User: What chemical problem does this site on an SGNH hydrolase-type esterase domain-containing protein from Lacticaseibacillus brantae pose for a 65-residue minibinder?

Target: MALGDSLAAGYYTTTEKNSYQYLVANQLKNQGYQVSLDGFWQAGATLQGFASPKINRVIAMVPDIITLEYGTNEQDRTNPNYASPKQYQHQLTSVIATLQAKLPKAKILVLTSWLAETAADYTAVVKQVAKQQHVTVVNLTPIWQETDNISTPATRSFQGQGDNYHPNDAGNRAIAKAIMAQLNHLLK

Starting binder: MIKEFEVLDTYTAKGKEYALLAYYDDENIYAIIVEITSDYEVGDIVEVEVELKGDKYVVIKLINN

Co-folded model of the target and the binder:
């Protein structure tokens, strides 16, 4: 199950199937797993504003694998759901603790912040929470540091025109590869 | 000013090595990403000369070991 914002929604891959959550599902199928891809994602989503209200629906689906992709929109001070690094730490800890208590067999992977001015602060939050809660981190920092992984205004996507911010097809392949590297360890 | 930062992560990008360094107080988390030339391990404590500009630490230099 994928929970996230615009990255999870496929901004800006050429097709929906080239977004990282679909690439991960297809790679698991190719390894012989029986896969059902479900999730909740929305452009501009935050953990507190979007994921937390849906937590009981997530639990009811009894997912085997959960990816959490937040932090990027929380650091936007104009967002009504802005969260400081400390506030995001508390929010992320609470969601993960709830998922662990209700879904003790689920594998939880937390993606770090995408490209933003304060991305390092929110990446540090993810690293600390994951250490404390014993969940897996997928580090996106080296992926967005590579400009070939970033969309441009020339990028044409099923979600519209690209920007100089969201990942393109190559960025989504890199994110999927990073997730699969962790899943290959967790599922063995 | 000199602060003690913890190494939270190290990684390679474009043939260069980086560290995610974090400093905490009771109210705040401050993190920086810096290029490194030494082998740091997660959990290491690194002295960093920084300047606070607005609400961000800007690295002046790493205090070497």

Model: The binder must lay its strands across a largely helical surface where small nonpolar side chains sit among charged and polar ones. Covering the target's A120, A124 and P142 can bury nonpolar area, but its D121, K127 and Q145 need polar partners or access to water. All structures and outcomes here come from computation, and none from experiment.

User: How does the binder fare with L8E/Y24M/A31N?

Model: It underperforms the starting sequence in silico by a wide margin, and no reliable complex emerges. In the parent sequence, L8 on strand 1 covers target A124, K127 and Q128, Y24 on strand 2 meets target Q128, and A31 on strand 3 rests on target A120 while hydrogen-bonding through its backbone to target D121. Burying a charge at 8 or crowding position 31 could each be costly.

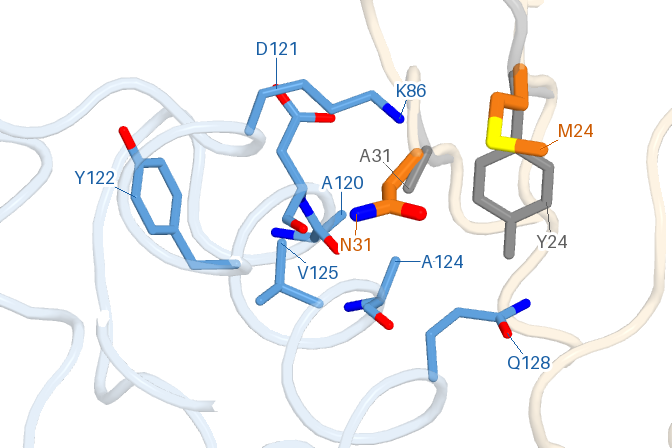
A31N and Y24M overlaid on the parent's pose near target A120, D121 and Q128, with old side chains gray, new ones orange and target residues blue. The close-ups each come from a single predicted structure, whose polar contacts are dashed; some don't hold up in repeat predictions, and the text doesn't count them.

User: What about Y24F/A31G/K56H?

Model: This mutant outperforms in silico and becomes the parent sequence. F24 still lies against target Q128. G31 gives up the contact with target A120 but keeps the backbone hydrogen bond to D121. On strand 5, H56 trades a salt bridge with target E117 for packing against E117 and T118, and binder I29 now reaches target V125. Glycine may let the sheet settle closer, though no mutation is tested alone.

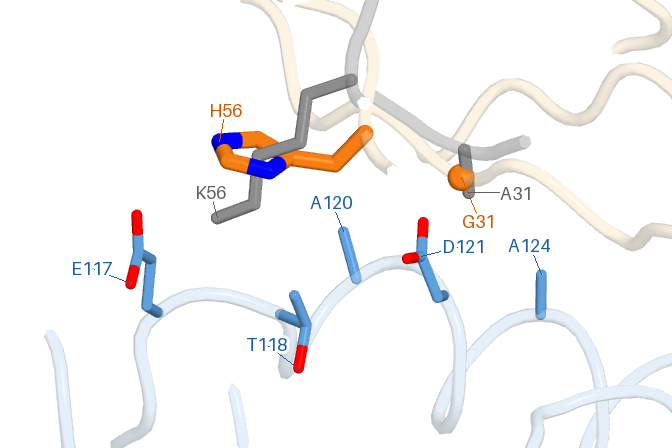
A31G and K56H beside target E117, T118, A120 and D121.

User: What does E6K/Y11F/L20Y do?

Model: It underperforms badly in silico, leaving the binding geometry uncertain. On strand 1, E6 only grazes target K131, while Y11 covers target T141, P142 and Q145 and hydrogen-bonds to Q145. Phenylalanine lacks the hydroxyl for such a bond. Tyrosine may also be too bulky where L20, on strand 2, meets target T123 and K127.

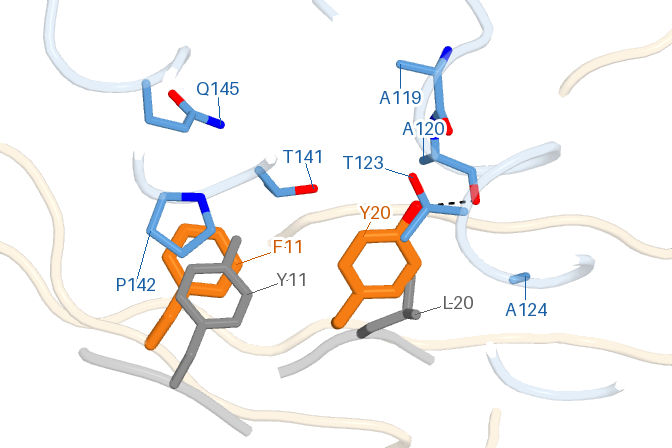
L20Y and Y11F near target T123, T141, P142 and Q145.

User: And L8Q/K14Y/L20I?

Model: The mutant underperforms the parent sequence in silico. Q8 keeps target K127 but leaves A124, and I20 keeps target T123 but leaves K127. In a binder loop, Y14 still touches target E146, exchanging lysine's salt bridge for a hydrogen bond to the target T147 backbone. That bond apparently fails to repay the lost packing and charge pairing.

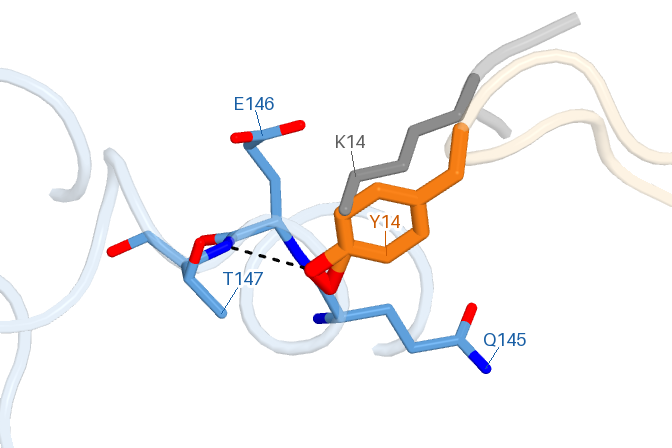
K14Y beside target Q145, E146 and T147.

User: How does F24Y/E27K/I33L compare?

Model: It roughly ties in silico, so the parent sequence stays. Y24 adds a hydrogen bond to target Q128, and loop position 27 only skims target K86 with either charge. On strand 3, L33 loosens isoleucine's contact with target A120. Binder D9 also loses its hydrogen bond to target N139, and binder Y11 and I29 lose some packing, so gains and losses may cancel.

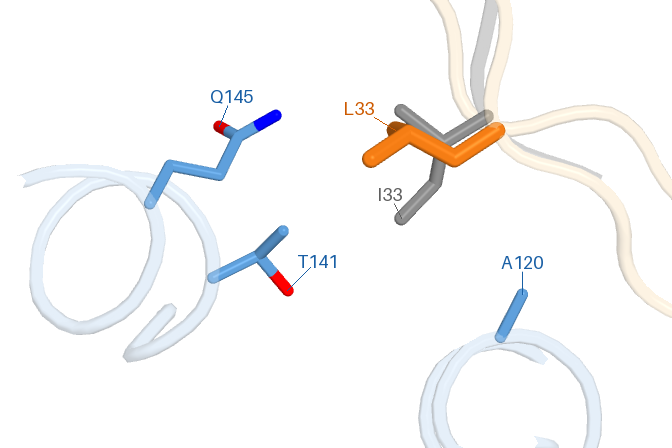
I33L near target A120, T141 and Q145.

User: What happens with Y18P/D26T/I29M?

Model: In silico it underperforms severely, with no dependable docking. Y18 and D26 make only glancing contact with target Q145 and K86, respectively, whereas I29 on strand 3 nestles among target P85, K86, Q89 and V125. Methionine may fit less well there. Proline at 18 also removes a backbone hydrogen-bond donor from strand 2 and could disturb the binder's own sheet.

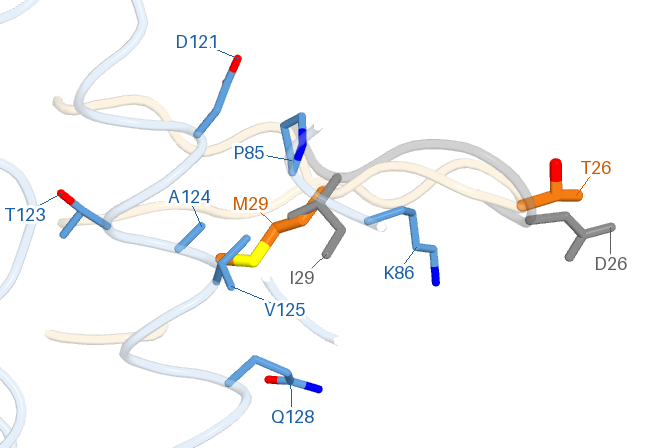
I29M and D26T overlaid on the parent's pose near target P85, K86 and V125.

User: And the lysines of E6K/L20K/I29K?

Model: They underperform heavily in silico, and the complex cannot be placed with confidence. The replaced residues lie near target lysines: E6 by K131, L20 against K127 and I29 against K86. Charge repulsion is a plausible cause, as is the cost of burying lysine where aliphatic side chains sat.

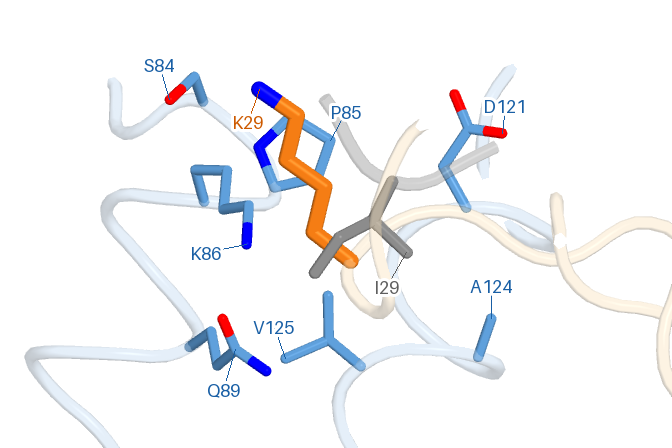
I29K overlaid on the parent's pose among target P85, K86, Q89 and V125.

User: What comes of L8M/D9T/G31Y?

Model: This one underperforms by a long way in silico and has no trustworthy pose. D9, on strand 1, forms a salt bridge with target K127 and a hydrogen bond to target N139, and threonine cannot supply the charge. Tyrosine probably crowds the backbone approach of G31 to target D121. Any effect of methionine replacing L8 against target A124 is hidden by these changes.

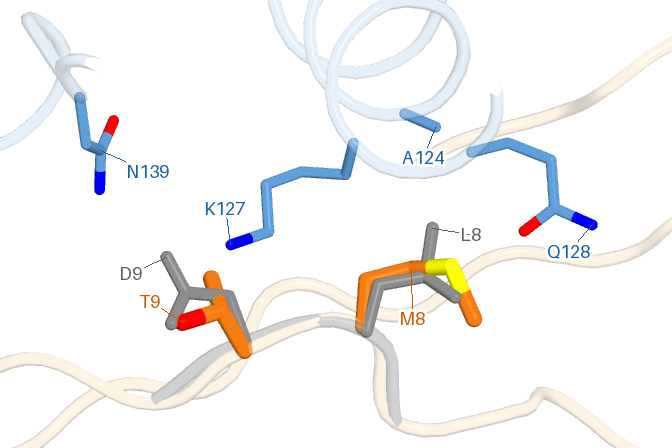
D9T and L8M overlaid on the parent's pose near target A124, K127 and N139.

User: How about E27Q/G31S/H56F?

Model: The result is a large underperformance in silico, without a well-defined complex. E27 is marginal to the interface, so suspicion falls on the others. Serine adds a polar side chain where G31 approaches target D121, and phenylalanine removes histidine's polar groups beside target E117 and T118. Either could be responsible.

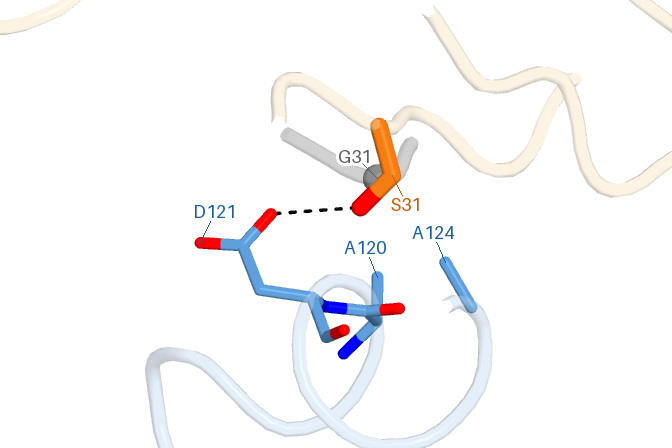
G31S beside target A120, D121 and A124.

User: Where does Y11T/F24Y/I32M land?

Model: It underperforms in silico. T11 retains target P142 but loses T141 and Q145, including the hydrogen bond, although binder A13 and Y18 pick up contact with Q145. Y24 again hydrogen-bonds to target Q128, and position 32 on strand 3 still only brushes target A120. Since F24Y also appears in the tied mutant, losing the ring at 11 is the likelier cause.

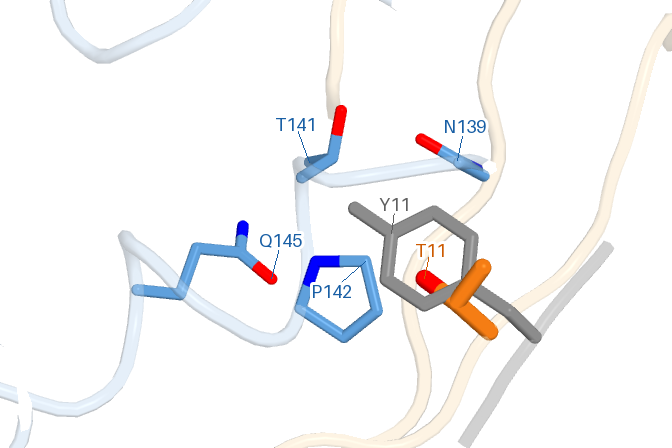
Y11T near target T141, P142 and Q145.

User: What is the outcome for L8V/Y11E/E27Q?

Model: It sharply underperforms in silico, and no convincing arrangement is found. Glutamate puts a charge where the Y11 ring covered target T141 and P142, and valine has less reach than L8 toward target A124 and K127. Both changes could strip nonpolar cover from the target, while E27Q alters only a faint contact with target K86.

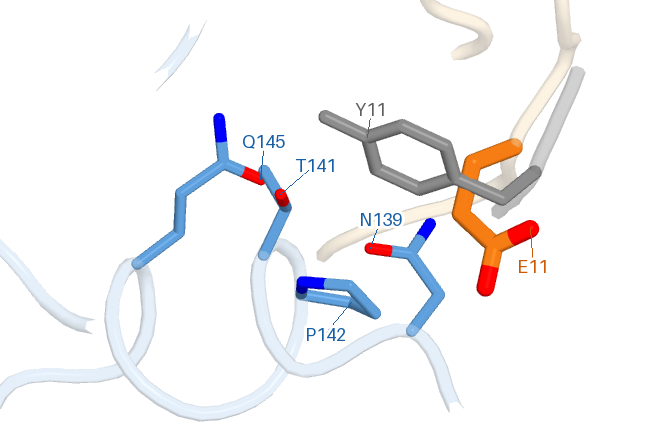
Y11E beside target T141, P142 and Q145.

User: And D9E/A13L/L20S?

Model: Together they underperform in silico. E9 preserves the salt bridge to target K127 and the hydrogen bond to N139, and adds packing against N139. However, S20 has no lasting target contact, and L13 on strand 1 shifts from target P142 to Q145. Binder Y11 also loses target T141, and binder K14 its packing on target E146. The contacts point to positions 13 and 20.

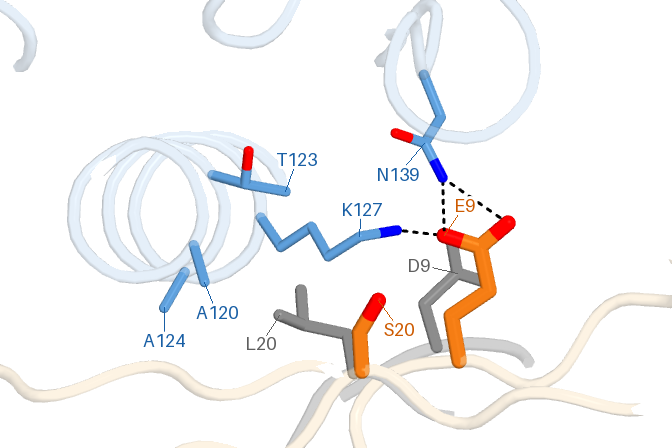
D9E and L20S near target T123, K127 and N139.

User: What does D9W/Y11Q/L20F give?

Model: A mutant that greatly underperforms in silico and lacks a credible pose. Tryptophan removes the acid paired with target K127, glutamine removes the ring over target P142, and phenylalanine adds bulk beside target T123. With these contacts all altered at once, the blame cannot be divided.

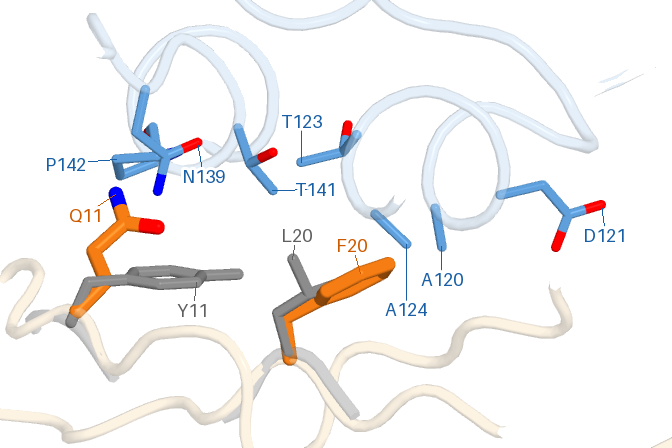
Y11Q and L20F overlaid on the parent's pose near target T123, T141 and P142.

User: How does Y18W/D25T/E41K do?

Model: It outperforms in silico and is carried forward as the parent sequence. W18 only brushes target Q145, as tyrosine did. In the loops, position 25 remains at the fringe of target K86, and 41 stays clear of the target. These contacts do not explain the gain. An indirect effect is possible, since binder K14 now lies against target Q145 and makes a backbone hydrogen bond with E146.

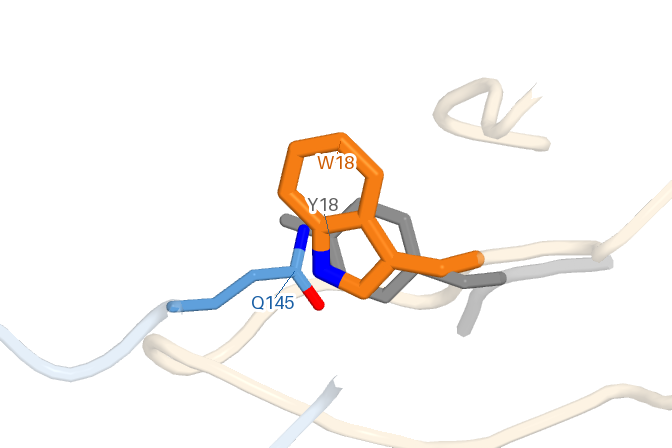
Y18W beside target Q145.

User: What about L8I/I29M/I33L?

Model: In silico, it underperforms the new parent sequence. I8 adds target K127 to its contact with A124, M29 spreads onto target P85 and Q128, and binder F24 reaches target A124. But L33 keeps only target T141, losing A120 and W144, and binder K14 loses its backbone hydrogen bond. Wider contact evidently need not mean a better fit. Because I33L also occurs in the tied mutant, it may not be the whole cause.

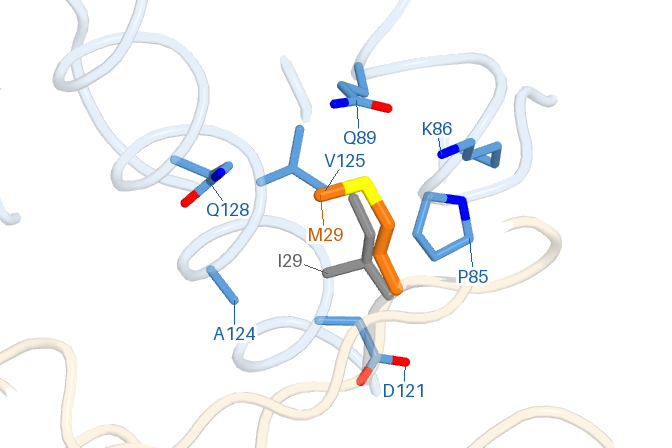
I29M among target P85, K86, Q89, V125 and Q128.

User: And D9E/I32V/T37K?

Model: This combination outperforms in silico and replaces the parent sequence. E9 keeps the salt bridge with target K127 and the hydrogen bond to N139, and its longer chain also lies against N139. V32 remains marginal to target A120, and loop position 37 makes no persistent contact. D9E is the visible interface change, but it also occurs in an underperforming mutant and is never isolated.

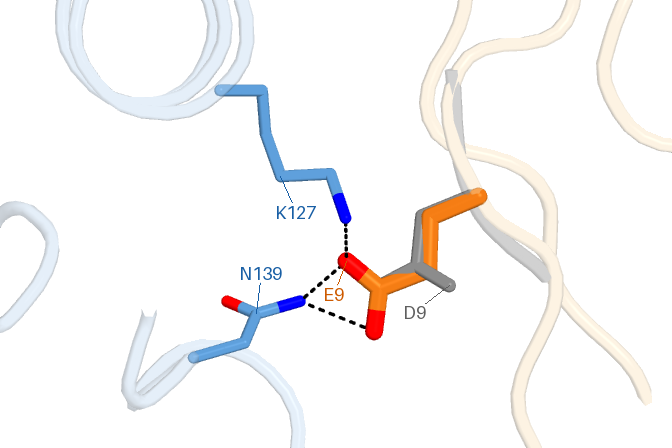
D9E beside target K127 and N139.

User: Which design is best overall, and what does this target want?

Model: The best carries D9E/Y18W/Y24F/D25T/A31G/I32V/T37K/E41K/K56H. It far outperforms the start in silico and has a confidently predicted interface.

Final binder: MIKEFEVLETYTAKGKEWALLAYFTDENIYGVIVEIKSDYKVGDIVEVEVELKGDHYVVIKLINN

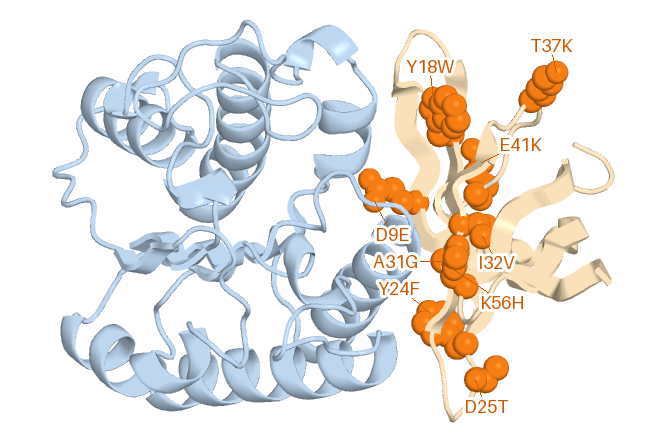
The whole final complex, with the target pale blue, the binder pale orange and side chains that differ from the start as orange spheres.

The predictions favor a sheet with close-fitting aliphatic side chains: binder L8 on target A124, L20 on A120 and T123, I29 near K86, Q89 and V125, and I33 against A120, T141 and W144. They favor glycine at binder 31, whose backbone bonds to target D121, and an aromatic ring at 24 against target Q128.

Around that core, they favor an acid at binder 9 for target K127 and N139, and tyrosine at 11 to cover P142 and hydrogen-bond to Q145. Binder K14 meets target E146, H56 hydrogen-bonds to target E117, and D55 pairs with target R77.

Since mutations always come in groups, the cautions are inferences: avoid charges at binder 8, 20 and 29, large or polar side chains at 31, proline in strand 2, and losing the acid at 9 or the tyrosine at 11.